# A nanobody against a RelE/ParE family toxin

The target, a type II toxin-antitoxin system RelE/ParE family toxin from Bacteroidota, or possibly one domain of it: MARQIRYSVRASEEQEKLYEYLLVKFGEITVIETDQVIEKIKKQLTNMPFLGKTVKRKNWRLRYVIVKKKLKIYYRINKEYIEIASFRDVRMNPKTLNLKF

The starting binder, a 124-residue nanobody: QVQLVESGGGLVQPGGSLRLSCAASGFTSSDKAMGWFRQDPGKEREFVAALNLNSGDTAYADSVKGRFTISRDNAKNTLYLQMNNPKPEDTAVYYCARSNSRFFLPRVLGYDYWGQGTQVTVSS

The predicted pose of the binder on its target:
Amino acid sequence: MARQIRYSVRASEEQEKLYEYLLVKFGEITVIETDQVIEKIKKQLTNMPFLGKTVKRKNWRLRYVIVKKKLKIYYRINKEYIEIASFRDVRMNPKTLNLKF
Amino acid sequence: QVQLVESGGGLVQPGGSLRLSCAASGFTSSDKAMGWFRQDPGKEREFVAALNLNSGDTAYADSVKGRFTISRDNAKNTLYLQMNNPKPEDTAVYYCARSNSRFFLPRVLGYDYWGQGTQVTVSS
């Protein structure tokens, strides 16, 4: 059975803030399209957990994918599930990521 | 009319287990989120766990990861919280909640429907 998706509290809050921002600035259609892309990526991660790039070579389980050239989705590979760890704009300083293994 | 009814609360020993249930009725769609929150007297409600009814995606507060499991039974329209290895700090009134939004939200303001609450007391 493919791994399930779990969200960290941080990622859940960041996704909500992203959707609030998109709704206000670009409208409901943009939110729906963005949600569909994120849902598709999550399904890909359950089947191909190593799809994303590693954040640190020593920590092969912490990875990210880039969506629409603007959004990084950080995730952790766990034995039983894939944890969505953070949603970040690609322009944000990597030193402020502050994710743990 | 939409309704959420919690049950299964009570007294439990540390290291034991307890299973909370939330019977949901009157809802017309399964593409929403449901969750468990808890509240100590004089404090704001605290997120415990949530489940997206369509995708099955979950989220857990760090304080309960590895000990609590959220699940559902679609045939009975029931949400569960399995509480394993409870600690005295888990003592609280536990609330079931449901969102009108299909987006996954770990915040109180993201939930539109609430149950009456069920008391869980973990003896010290």

Residues are numbered sequentially along each chain, without an antibody numbering scheme. All structures and binding outcomes here come from computation, and none has been measured.

The site combines strand and helical surfaces. In the binder's CDR2 loop, T58 makes backbone hydrogen bonds with target I5 and Y7, while D57 and A59 pack alongside. In CDR3, F103 lies against target Y19, V31 and D35, F104 against target Y7, and L105, P106 and R107 against target S12 or E16. Framework residues F47, Y60 and K65 meet target V9, R6 and E83, respectively.

Each trial mutates the running best, initially the starting binder, and is compared with it.

## Trial 1: D57E and F104Y

Following D57E and F104Y, the target is predicted to be bound worse than by the running best. Binder D57 forms a salt bridge with target K42, and F104 packs on target Y7. The mutations lengthen the acid and add a hydroxyl to the ring. The variant cannot be placed reliably, so its contacts offer no explanation.

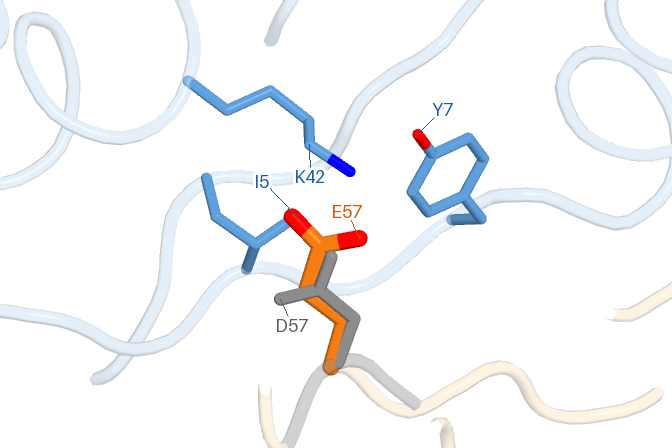
D57E near target I5, Y7 and K42, overlaid on the earlier pose, with the old side chain gray, the new one orange and target residues blue. Here and below, any dashes link polar atoms that lie close in one sampled model; some don't hold up in repeat predictions, and the text doesn't count them.

## Trial 2: F103H, F104L and P106G

The binder bearing F103H, F104L and P106G is expected to engage the target less tightly than the running best does. All three original CDR3 residues pack on the target. Their replacements offer less nonpolar surface, and glycine frees the backbone. Either effect could matter, but no dependable pose emerges.

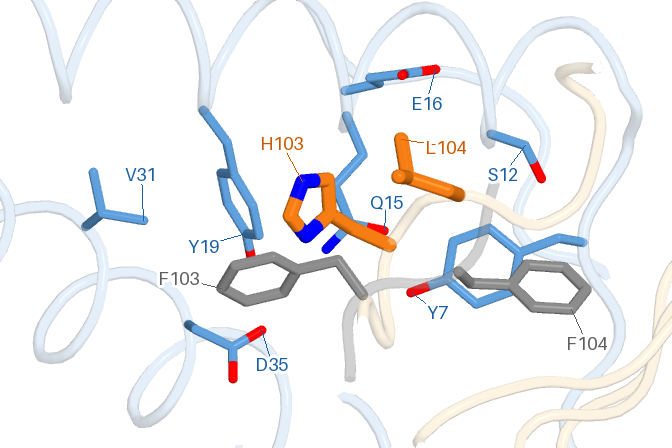
F103H and F104L with target Y7, S12, Q15, E16, Y19, V31 and D35.

## Trial 3: R102L

The R102L variant is predicted to bind more weakly than the running best. Binder R102 only grazes target I32, and the leucine variant's position is uncertain. Arginine's charge may be useful near acidic target residues such as D35, even without close contact.

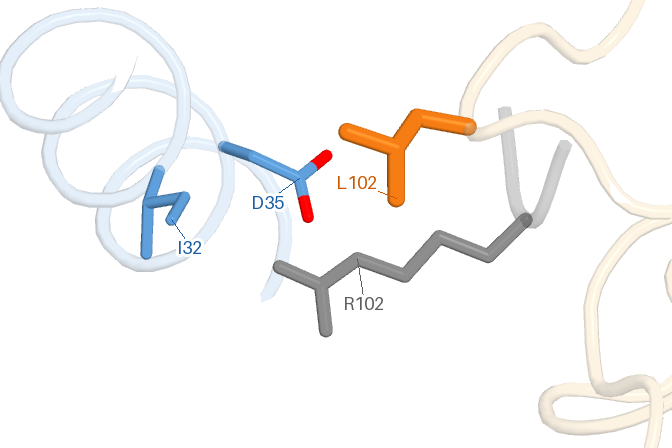
R102L beside target I32 and D35, overlaid on the earlier pose.

## Trial 4: A59K

When A59K is introduced, the modelled complex is weaker. The small CDR2 alanine packs on target Y7. A long, charged lysine may be hard to accommodate beside that ring, although the variant has no trustworthy pose to show it.

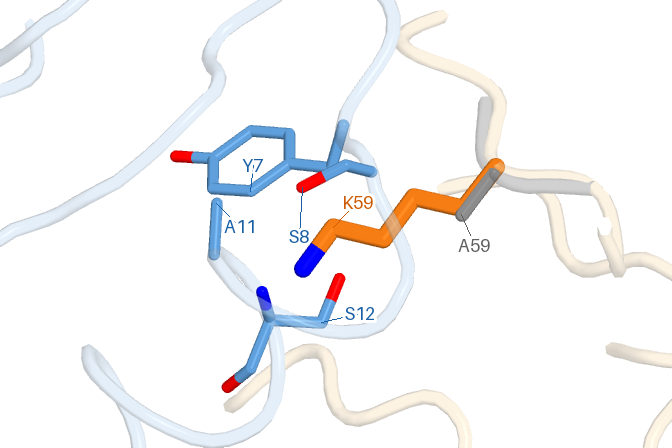
A59K near target Y7, S8, A11 and S12, overlaid on the earlier pose.

## Trial 5: G56F and D57Y

For G56F and D57Y, the predicted consequence for complex formation is a loss. Binder G56 has no steady target contact, while D57 packs on target I5 and Y7. The mutations put two large rings in CDR2 and remove the charge that pairs with target K42. Where the rings settle is unresolved.

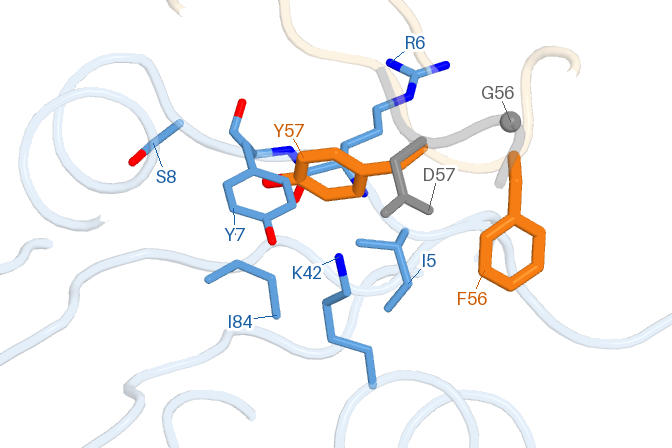
D57Y and G56F among target I5, R6, Y7, S8, K42 and I84, overlaid on the earlier pose.

## Trial 6: P106H

The binder is altered by P106H, and its predicted grip loosens. Binder P106 rests on target S12. Histidine is larger and more polar and may fit poorly against this helix, though the variant's placement is too uncertain to tell.

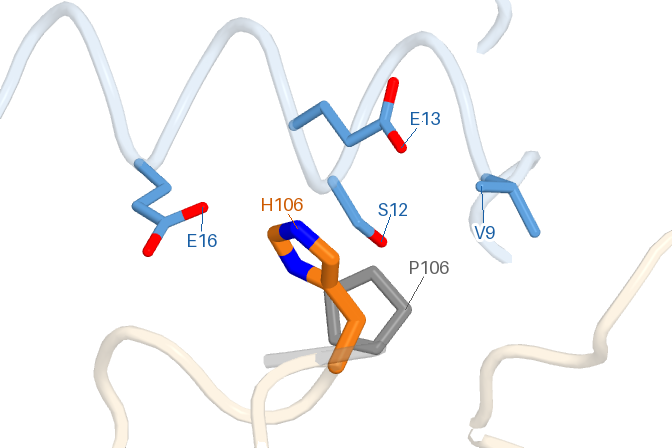
P106H with target V9, S12, E13 and E16.

## Trial 7: D57S and F103A

Following D57S and F103A, binding is expected to be worse than with the running best. Serine lacks the charge that pairs with target K42, and alanine lacks the ring that covers target Y19, V31 and D35. With no reliable pose, neither loss can be singled out.

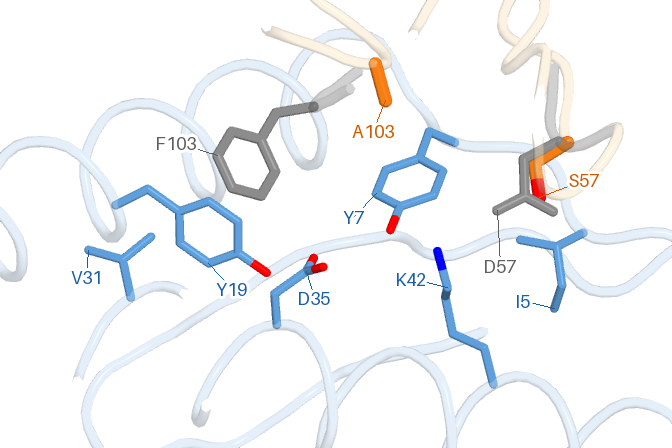
F103A and D57S with target I5, Y7, Y19, V31, D35 and K42, overlaid on the earlier pose.

## Trial 8: G56T, L105M and P106Q

The binder bearing G56T, L105M and P106Q is predicted to engage the target less tightly. Threonine restricts a CDR2 glycine position, while flexible side chains replace the leucine on target E16 and the proline on target S12. The new contacts cannot be established, leaving the cause open.

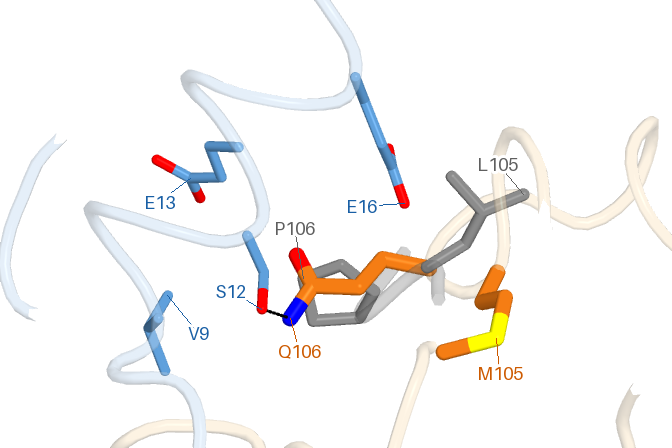
P106Q and L105M with target V9, S12, E13 and E16.

## Trial 9: T58A and P106Y

The T58A and P106Y variant is computed to bind more weakly than the running best. Binder T58 bonds to the target through its backbone, which alanine retains, though alanine favors strands less. Tyrosine may be too bulky beside target S12. No firm pose distinguishes these possibilities.

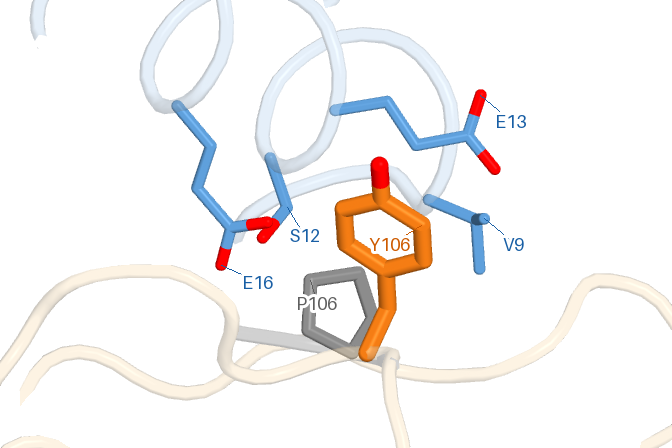
P106Y with target V9, S12, E13 and E16.

## Trial 10: D57L and F103I

When D57L and F103I are introduced, the predicted complex is weaker. Both replacements are hydrophobic, but leucine cannot form a salt bridge with target K42, and isoleucine offers no flat ring to target Y19. These are tentative reasons, since the variant's orientation is undetermined.

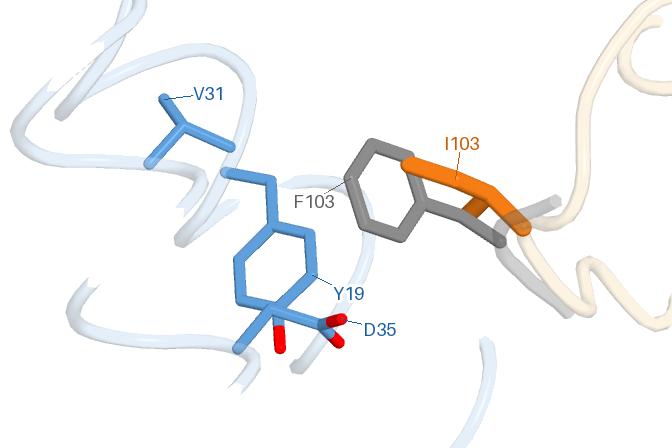
F103I near target Y19, V31 and D35, overlaid on the earlier pose.

## Trial 11: S55K

For S55K, the predicted consequence for binding is a gain. The CDR2 serine scarcely reaches target E39, whereas lysine packs on it and forms salt bridges with both D35 and E39. These charge pairs apparently outweigh the nearby like charge of target K42 and the loss of binder P106's packing on target S12. S55K is carried forward.

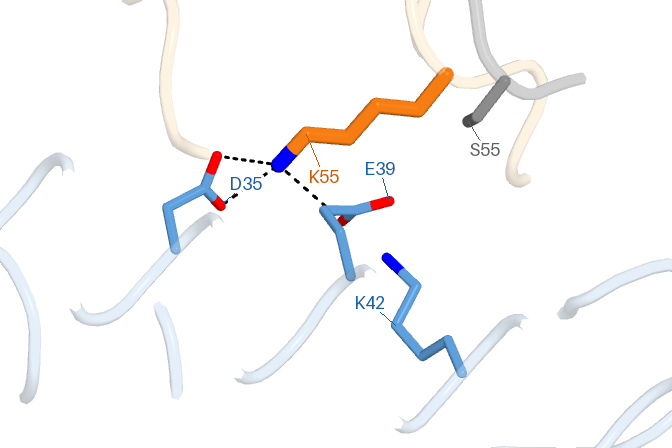
S55K with target D35, E39 and K42.

## Trial 12: L105N and P106V

The binder is altered by L105N and P106V, and its modelled grip tightens. In the running best, both CDR3 residues only brush the target. Now N105 hydrogen-bonds to target E16, and V106 packs on target S12 and E13. An amide suits a carboxylate, and compact valine may fit the helix where the other replacements at 106 do not. The credit cannot be divided, and both mutations are kept.

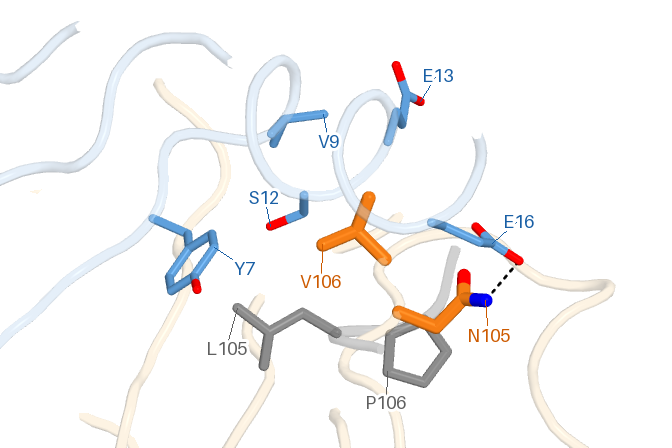
P106V and L105N with target Y7, V9, S12, E13 and E16.

## Trial 13: L109R and G110R

Following L109R and G110R, the target is predicted to be bound better than by the running best. Neither original CDR3 residue makes steady contact, and nor does R109. R110, however, packs on target E16 and forms salt bridges with E16 and E20. Added positive charge plausibly complements this acidic helix face, though neither mutation is tested alone. Both join the running best.

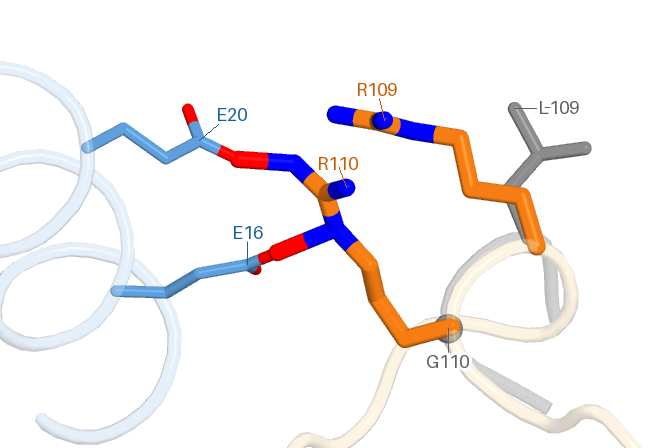
G110R and L109R with target E16 and E20.

## Trial 14: K55D, R102L and F103L

The binder bearing K55D, R102L and F103L is expected to engage the target far less tightly than the running best does. D55 pairs with target K42, but loses lysine's salt bridges and puts a negative charge near target E39. L102 drops the bridge that R102 now makes with target E28. L103 keeps target Y19 but exchanges V31 and D35 for E16. Lost charge complementarity is a likely contributor, and the variant is set aside.

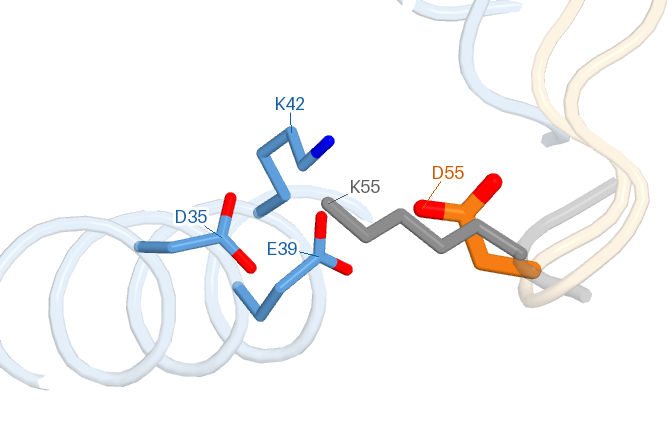
K55D with target D35, E39 and K42.

## Trial 15: A59W and R107H

The A59W and R107H variant is predicted to bind much more weakly than the running best. W59 packs on target Y7, as alanine does. H107 packs on target E13 and hydrogen-bonds to E16, residues that R107 by now touches only lightly. Binder F104 and R109 also gain contacts, while R102 loses its bridge to target E28. The contacts do not explain so large a decline, and the running best stands.

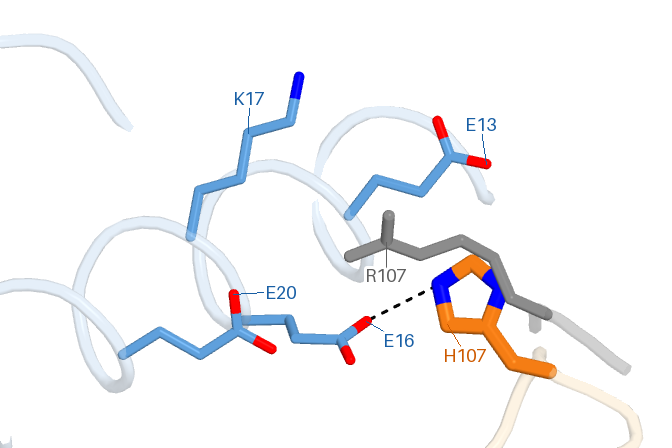
R107H with target E13, E16, K17 and E20.

## Trial 16: F103K and R107Y

When F103K and R107Y are introduced, the modelled complex is weaker. K103 trades the ring's packing for a salt bridge with target D35, and Y107 packs on target E13 and E16. Binder R102 and R109 gain salt bridges, but K55 loses both of its own. The new lysine may simply compete with K55 for target D35. Neither mutation is kept.

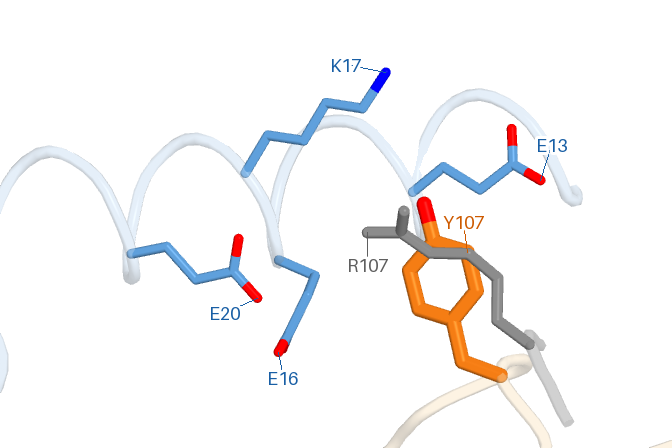
R107Y with target E13, E16, K17 and E20.

## Trial 17: K55Y and D57S

For K55Y and D57S, the predicted consequence for binding is a large loss. Y55 still packs on target E39, and S57 on target I5 and Y7. Yet the salt bridges to target D35, E39 and K42 disappear, as does binder R102's bridge to E28. Packing alone seems a poor substitute for these charge pairs, and the running best is unchanged.

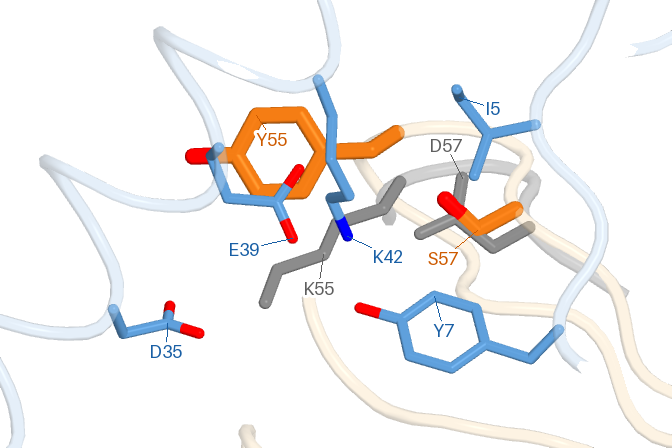
D57S and K55Y with target I5, Y7, D35, E39 and K42.

## Trial 18: A59L, F103Y and N105R

The binder is altered by A59L, F103Y and N105R, and its predicted grip loosens. L59 extends its packing from target Y7 to S8, V9 and S12, while binder F47 loses V9. Y103 gives up target V31, and R105 replaces the hydrogen bond to target E16 with a salt bridge. Binder R102 loses target E28, and R110 stops packing on E16. The larger side chains may displace useful neighbors, and none is retained.

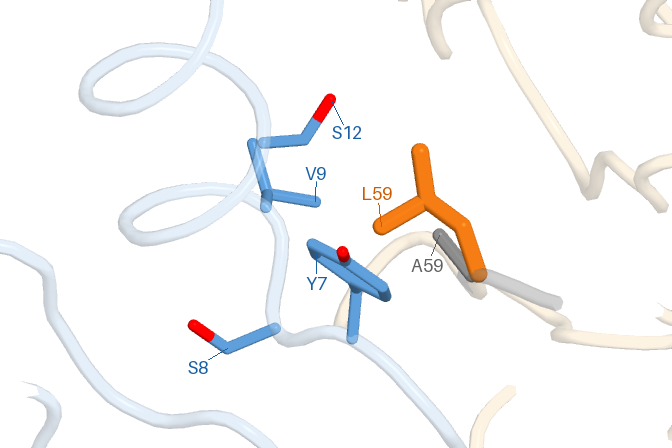
A59L with target Y7, S8, V9 and S12.

## Trial 19: L53W, S99T and F104A

Following L53W, S99T and F104A, the target is predicted to be bound far better than by the running best. Binder positions 53 and 99 make no steady target contact before or after. A104 gives up packing on target Y7 and makes a backbone hydrogen bond to target S12. Binder F103 leaves target V31 and takes up Y7, R102 gains packing on target Y19 and D35, and D57 moves away from target E39 and K42.

Removing the ring at 104 may let CDR3 settle closer to the helix, but W53 and T99 could also shape the loops. All three are kept.

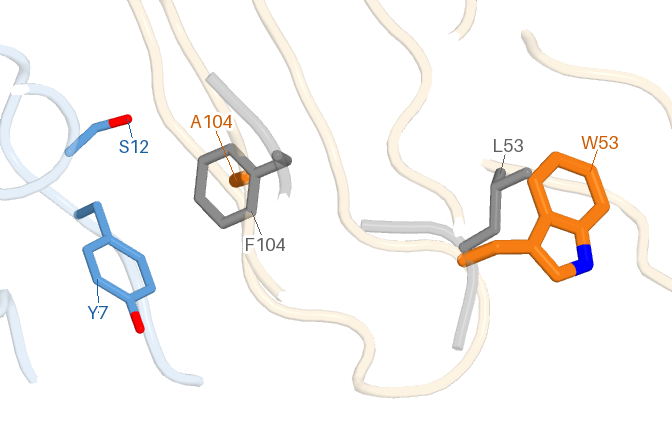
F104A and L53W with target Y7 and S12.

## The final design

The overall best carries L53W, S55K, S99T, F104A, L105N, P106V, L109R and G110R. It is predicted to bind far better than the starting binder, with a confidently modelled interface.

Its sequence: QVQLVESGGGLVQPGGSLRLSCAASGFTSSDKAMGWFRQDPGKEREFVAALNWNKGDTAYADSVKGRFTISRDNAKNTLYLQMNNPKPEDTAVYYCARTNSRFANVRVRRYDYWGQGTQVTVSS

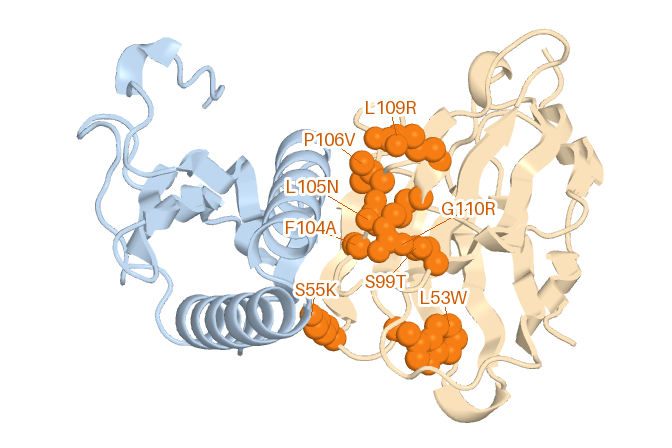
The whole final complex, with the target pale blue, the binder pale orange and the side chains that differ from the start as orange spheres.

## What this target wants from a binder

The predictions favor backbone pairing between binder T58 and target I5 and Y7, flanked by D57 and a small residue at 59. Framework F47, Y60 and K65 maintain the contacts with target V9, R6 and E83.

They also favor positive charges placed against the target's acids: K55 for D35 and E39, R102 for E28, and R110 for E16. Only the gain from K55 is isolated by a single mutation.

Along the helix, the favored CDR3 combines phenylalanine at 103, packing on target Y7, S12, Q15, E16 and Y19, with compact residues after it. A104 and V106 hydrogen-bond to target S12 through their backbones, N105 offers an amide to E16, and R107 packs on E13 and E16.

The predictions argue against lysine at 59, leucine at 102 and histidine at 106. With less certainty, because the mutations come in combination, they disfavor removing the positive charge at 55, enlarging position 59, or replacing D57, F103 or R107.